The target was NsrR from Corynebacterium, a helix-turn-helix transcriptional repressor. Its binding site comprised two short helices, with many small side chains, and the neighbouring strands and loops.

Target sequence: MHLTRSTNLGIQIVIELANQQAKAEGSQRLTASNISSALNASPTHVAKLASRLVEIGILKSTRGRTGGITIADGALNFPLGKLIRELEGKDESIDRFISSPHCKDGDSSSKCPLASTLTAAQEKFYSHLDERTIADVLPAHISPTPEMLAAG

The starting design was a helical minibinder of 83 residues: HPFYEGFSRRERRRFFRAMIRYLREDLAEELEEDEGLRDFLRWLEELEEEFEEMDEEDLDAAFFMIEMERGEEDVERVLRLLQ

This is the structural model for those sequences.
Amino acid sequence: MHLTRSTNLGIQIVIELANQQAKAEGSQRLTASNISSALNASPTHVAKLASRLVEIGILKSTRGRTGGITIADGALNFPLGKLIRELEGKDESIDRFISSPHCKDGDSSSKCPLASTLTAAQEKFYSHLDERTIADVLPAHISPTPEMLAAG
Amino acid sequence: HPFYEGFSRRERRRFFRAMIRYLREDLAEELEEDEGLRDFLRWLEELEEEFEEMDEEDLDAAFFMIEMERGEEDVERVLRLLQ
């Protein structure tokens, strides 16, 4: 199983934001520049993934002088497998990997035993990861704030 | 709608360079006092160095982050400098 480096960086962005917000004790501003520096990651890649994470609903953005990017309320309860699947996107679809005379793009998995077998394995992989949340995989030194966990 | 909607690639690069100049020259005193602003400038400078490798999706993400990190006042001032 190969997860992309972009997915790993996306997860690292979430962990680093959780870390910085936990340490800030009420500070409201986090910056893409701080994240790029902390992770030694390209600014372009961080911008792209942060934007994607906002679309997914893991991060929220607030415009204005005091705005920025933060963990969305309750986002650390998001299932890990679902997050990873969103970050991998459509490019990890089994139908896009299998190209043969017997299994073509658009064929249903019921018509291609190889595609159906790989799809089932992939679903088990993500189902297993979904038994954990983002909070469950945070490093031990990070104490999420109540807002990240959405008491309620 | 975003302030950068309809920008050509050339206009986007001019904006990056104009924002960097604005921060260095017009906000020089704030740069001395605000670590976050210094970090943002550094981030923009690195982003400008990567410009030739950025596609449209990369550029849109970068401009999204600029809009989120800066207020409308700074953006408007840079836009006026480009006129």

The binder's third helix lay against target residues A32, S33, P43 and T44, while its fourth covered the target surface from A47 to V54 and reached T31, S61 and R63. All structures and effects on binding were computed with a model, not measured.

Round 1 introduced L47G/A62Q/E69A. L47 had rested on target P43 and T44, A62 had grazed target A47, and E69 had touched target T31 while hydrogen-bonding to the backbone of A32. The modelled interaction got much weaker, and the binder could not be placed reliably. Losing the leucine's packing or the glutamate's hydrogen bond may have been responsible, as may putting a flexible glycine in a helix.

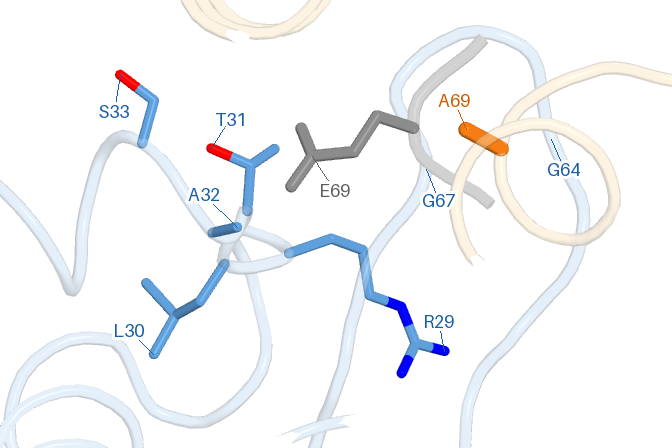
E69A is shown near target R29, T31, A32 and S33, with the old side chain gray, the new one orange and target residues blue. Only one of the repeated predictions is pictured each time, with dashes for its possible hydrogen bonds; the text goes by what most predictions agree on, which may be fewer bonds.

Round 2 applied R12K/M19L to two second-helix residues without lasting target contact. The pair was predicted to be neutral and was not kept. Neither replacement engaged the target, as might be expected of conservative changes outside the interface, although binder E57 gained a salt bridge to target K48.

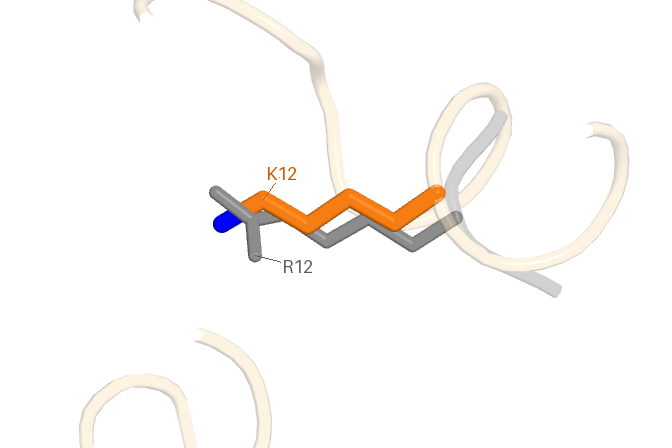
R12K is shown, with no target residue near enough to draw.

In round 3, E5R reversed the charge of a first-helix residue that lay off the interface. Predicted binding was essentially unchanged, leaving the starting design as the running best. The arginine likewise found no steady partner on the target.

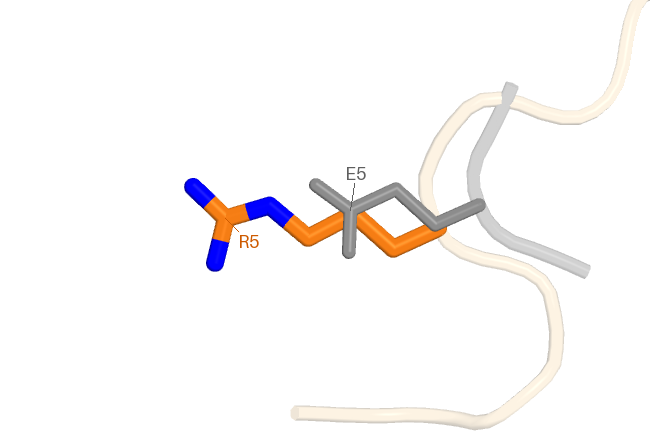
E5R is shown, with no target residue in range.

Round 4 combined E50D/M68Y, replacing a glutamate hydrogen-bonded to target T44 and a methionine lying against target S61 and R63. This was predicted to weaken binding, and no dependable arrangement of the complex emerged. The rigid tyrosine ring may have fitted poorly where a flexible chain had lain, though the shorter aspartate could also have contributed.

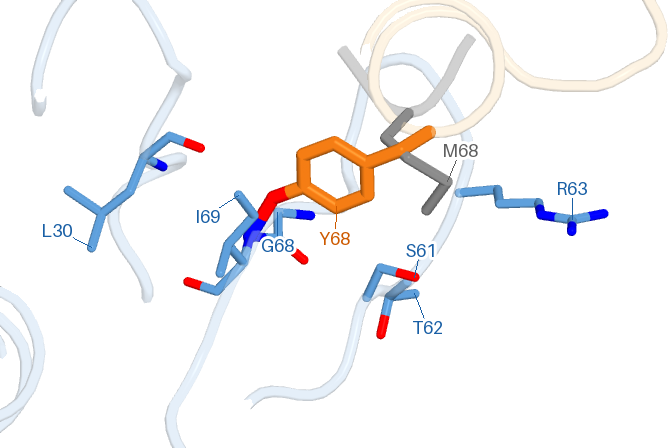
M68Y is shown beside target S61, T62, R63 and I69.

Round 5 tested D39E/A61V. D39 had only brushed target S33 and N34, whereas A61 sat against target A47 and K48. The variant was predicted to bind far worse, and its position on the target was uncertain. A branched valine plausibly crowded the close approach between helices, but it was not tested alone.

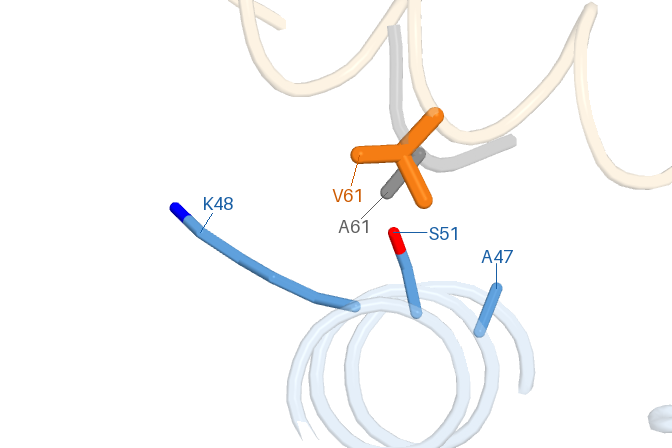
A61V is shown facing target A47, K48 and S51.

In round 6, D39R/E72D altered the same lightly engaged aspartate and a fifth-helix glutamate with no steady target contact. The modelled interaction got stronger, and this became the running best. R39 lay along target S33, N34 and S37, while D72 remained unengaged. Binder W43 and E50 gained hydrogen bonds to target S36 and S42, respectively. Arginine's longer reach across this polar patch was the likelier cause, although the changes were not separated.

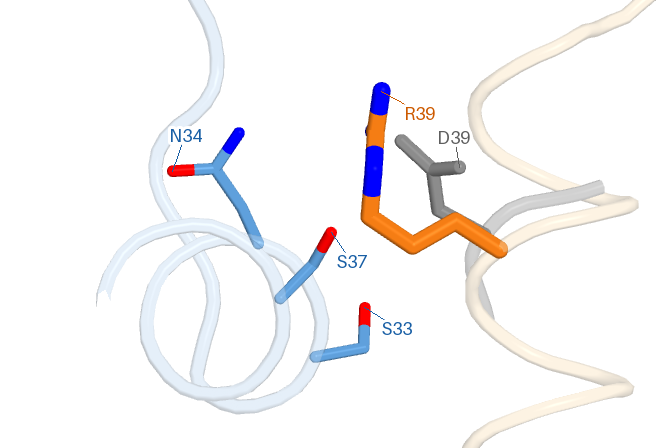
D39R is shown beside target S33, N34 and S37.

Round 7 made W43V/D74Y. W43 had covered target A32, S33 and P43 and hydrogen-bonded to S36, and D74 had formed a salt bridge with target R65. The pair was predicted to be strongly deleterious, leaving no reliable model of the complex. Valine offers neither the breadth nor the hydrogen-bond donor of tryptophan, and tyrosine lacks aspartate's charge, so either loss could have mattered.

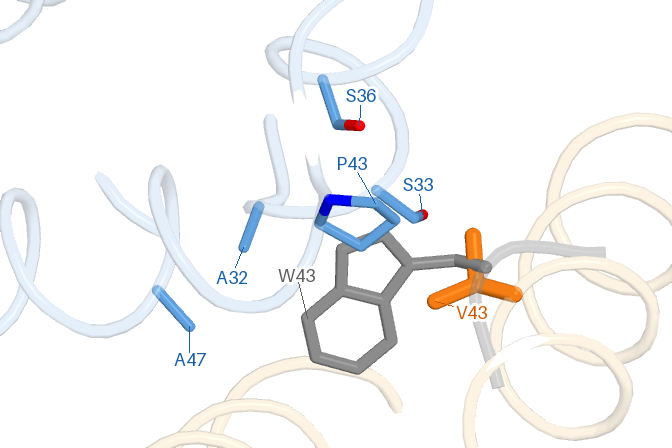
W43V is shown among target A32, S33, S36 and P43.

Round 8 tested E50L alone, removing a side chain hydrogen-bonded to target S42 and T44. It was predicted to be neutral and was not retained. Leucine settled against target P43 and T44, while binder E46 and D58 lost their respective contacts with those residues. Nonpolar packing apparently compensated for what was lost.

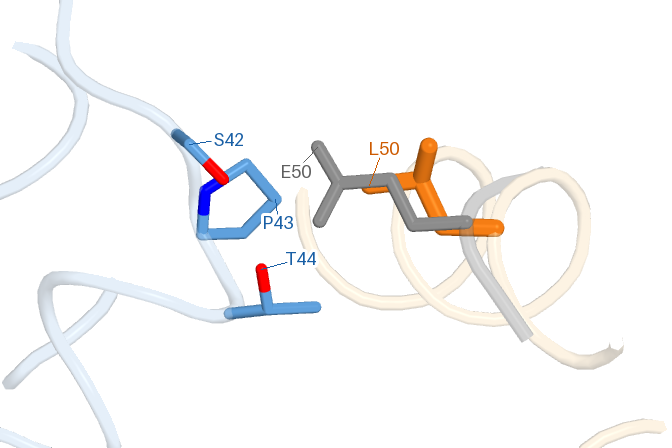
E50L is shown beside target S42, P43 and T44.

Round 9 introduced E50Q/M54V/M65S. Besides the hydrogen-bonding E50, this replaced loop residue M54, which touched target T44, and M65, which nestled among target A32, A47, A50 and S51. The design was predicted to bind worse. Q50 and V54 made no lasting target contact, and S65 only skimmed target A32 and A47. Serine was probably too small and polar for this largely nonpolar patch, though all three positions lost contacts.

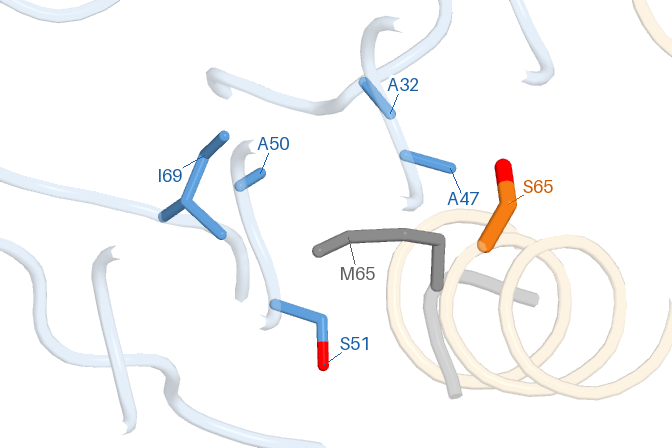
M65S is shown among target A32, A47, A50, S51 and I69.

In round 10, Y4W/E5R/D58E changed two first-helix residues outside the interface and an aspartate that touched target T44 and formed a salt bridge with K48. The combination was predicted to strengthen binding and was carried forward. E58 lay against both target residues without the salt bridge, while W4 and R5 stayed unengaged. Glutamate's extra length may have improved the fit, but the contacts did not clearly explain the gain.

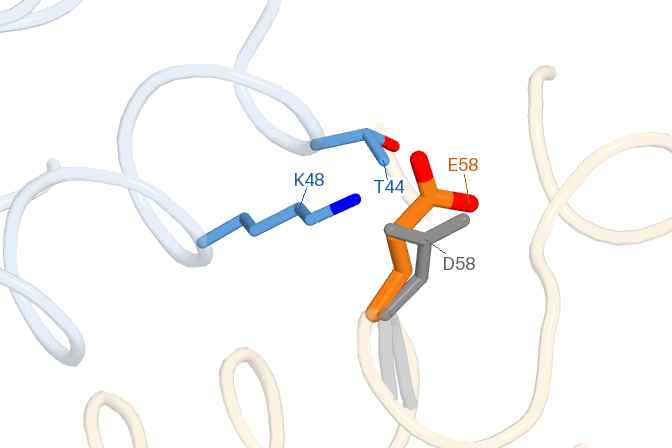
D58E is shown beside target T44 and K48.

Round 11 made the single change E46H, at a third-helix residue resting on target P43. The modelled interaction became far weaker, with no trustworthy placement of the binder. One modest contact hardly explained so large an effect; the ring may have fitted badly beside the proline, or the negative charge may have mattered.

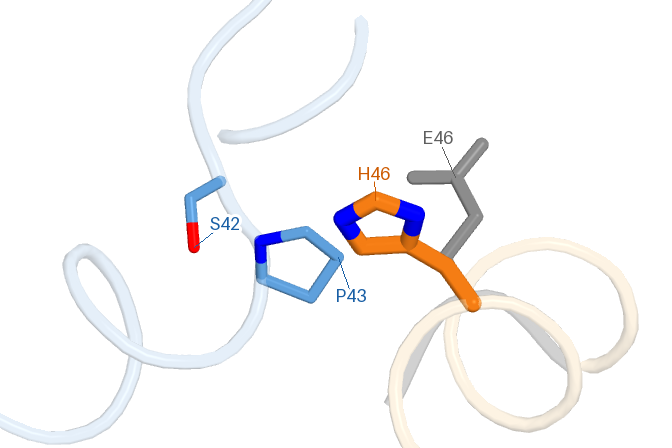
E46H is shown laid onto the earlier design's pose, near target S42 and P43.

Round 12 applied M65F/E67Y/M68L to the fourth helix. M65 had occupied the target's alanine-rich patch, E67 had paired with target R63, and M68 had touched target S61 and R63. Together the changes were predicted to be deleterious. F65 kept the methionine's partners, Y67 hydrogen-bonded to target R63, and L68 additionally reached target T62 and G68. However, target R63 lost its salt bridges to binder E67 and to D72, which had by then engaged it, and this may have outweighed the added packing.

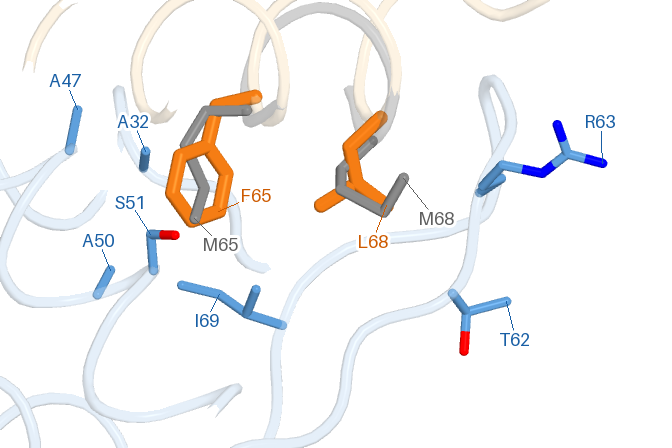
M68L and M65F are shown near target A32, A47, A50, T62 and R63.

Round 13 tested Y22K/F40L/E67Q. Y22 and F40 had made glancing contact with target R65 and S33, respectively, and E67 had its salt bridge to target R63. Predicted binding fell sharply, and the binder's placement became uncertain. Neutralizing position 67 was again a possible cause, but replacing two aromatic residues could also have disturbed the binder's own core.

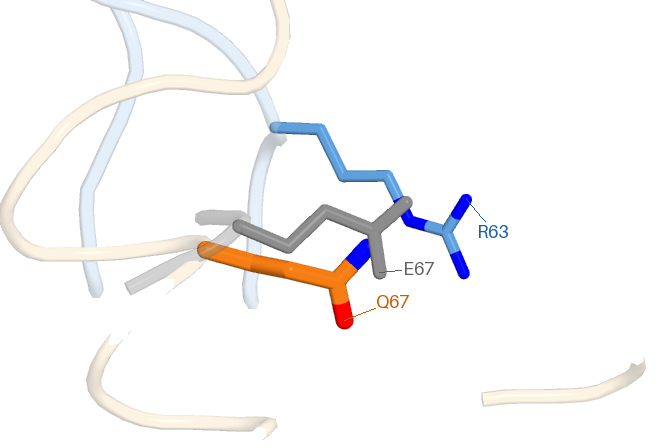
E67Q is shown beside target R63.

In round 14, E46D/E69M replaced one glutamate that touched target P43 and another that hydrogen-bonded to target T31 and S33. The variant was predicted to bind far worse and yielded no dependable complex. Methionine cannot reproduce those side-chain hydrogen bonds, and aspartate may have been too short to reach the proline; their effects could not be told apart.

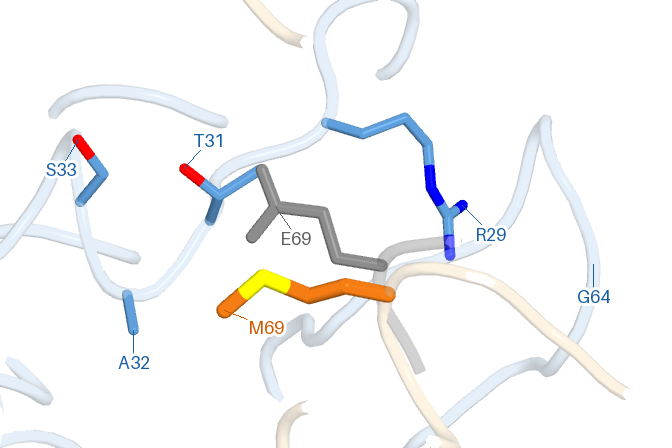
E69M is shown near target R29, T31, A32 and S33.

Round 15 revisited R12K, this time alone, at a position still without steady target contact. It was predicted to be beneficial and joined the running best. The lysine did not engage the target either, so contacts offered no explanation. In round 2 the same change, paired with M19L in an earlier design, had brought no predicted gain.

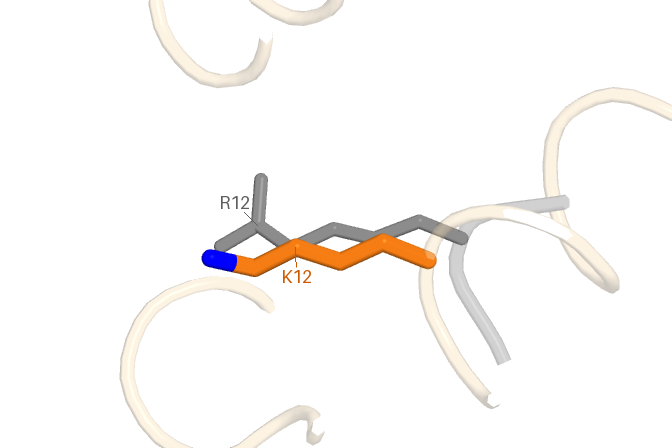
R12K is shown, with no target residue close enough to include.

Round 16 introduced E11Q/F16L at two more second-helix positions outside the interface. The modelled interaction got much weaker. Neither new residue engaged the target, yet binder R39, E46 and E50 lost contacts with target N34, P43 and S42, respectively. The effect was presumably indirect, perhaps through altered internal packing that shifted the third helix.

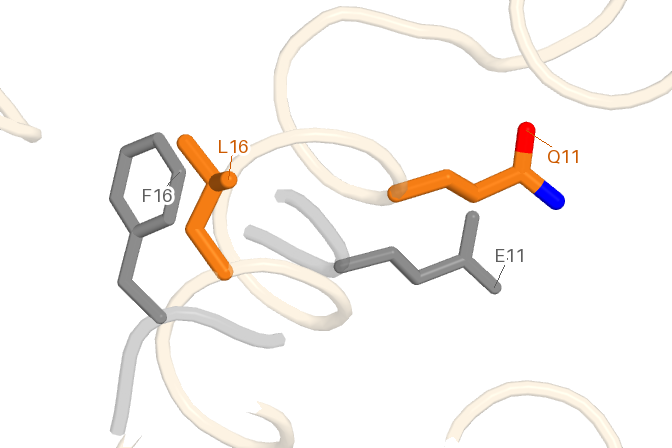
E11Q and F16L are shown, with no target residue in range.

Round 17 tested M65W, at the methionine lying among target A32, A47, A50 and S51. The change was predicted to weaken binding. Tryptophan kept those partners, reached target V54, S61 and I69, and hydrogen-bonded to the A47 backbone, but binder W43 lost target A32 and binder F64 lost target V54. The large ring seemingly gained its contacts at its neighbours' expense.

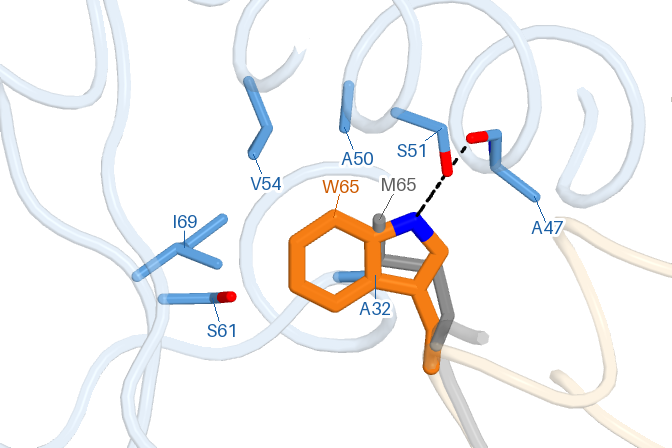
M65W is shown among target A32, A47, A50, S51, V54, S61 and I69.

In round 18, D26E lengthened a second-helix side chain that had no lasting target contact. The modelled interaction stayed about the same, and the change was not kept. The glutamate also remained off the interface, and preserving the charge probably left little to perturb.

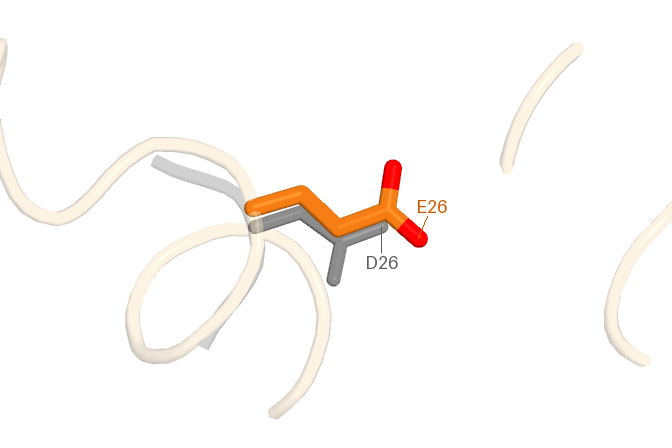
D26E is shown, with no target residue near enough to draw.

The best design overall was that of round 15, carrying Y4W/E5R/R12K/D39R/D58E/E72D. It was predicted to bind far better than the starting design, and its interface was modelled with confidence.

Final sequence: HPFWRGFSRREKRRFFRAMIRYLREDLAEELEEDEGLRRFLRWLEELEEEFEEMDEEELDAAFFMIEMERGDEDVERVLRLLQ

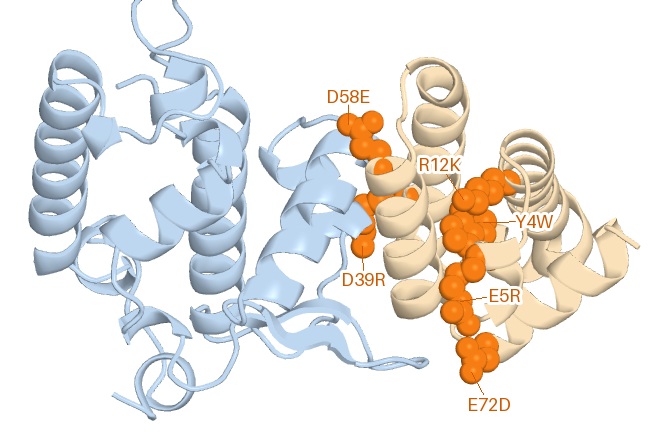
The whole final complex is shown with the target pale blue, the binder pale orange and side chains that differ from the start as orange spheres.

Taken together, the predictions favored two binder helices presenting a nonpolar centre with a polar, mostly acidic rim. In the centre, W43 and L47 covered the region around target P43, a small A61 allowed close approach to target A47 and K48, and F64 and M68 spanned target V54, S61 and R63. Flexible M65 suited the alanine-rich patch. At the rim, the favored design placed R39 along target S33 and N34, E46 on target P43, E58 on target T44 and K48, E69 at target T31 and S33, and E67 and D72 opposite target R63. Binder position 50 accepted either glutamate or leucine.

The predictions most directly disfavored histidine at binder position 46 and tryptophan at 65. Evidence from combined changes also argued against shrinking W43, L47 or M65, enlarging A61 or M68, removing the acids at 67 and 69, and replacing aromatic residues such as F16 that may support the binder's fold.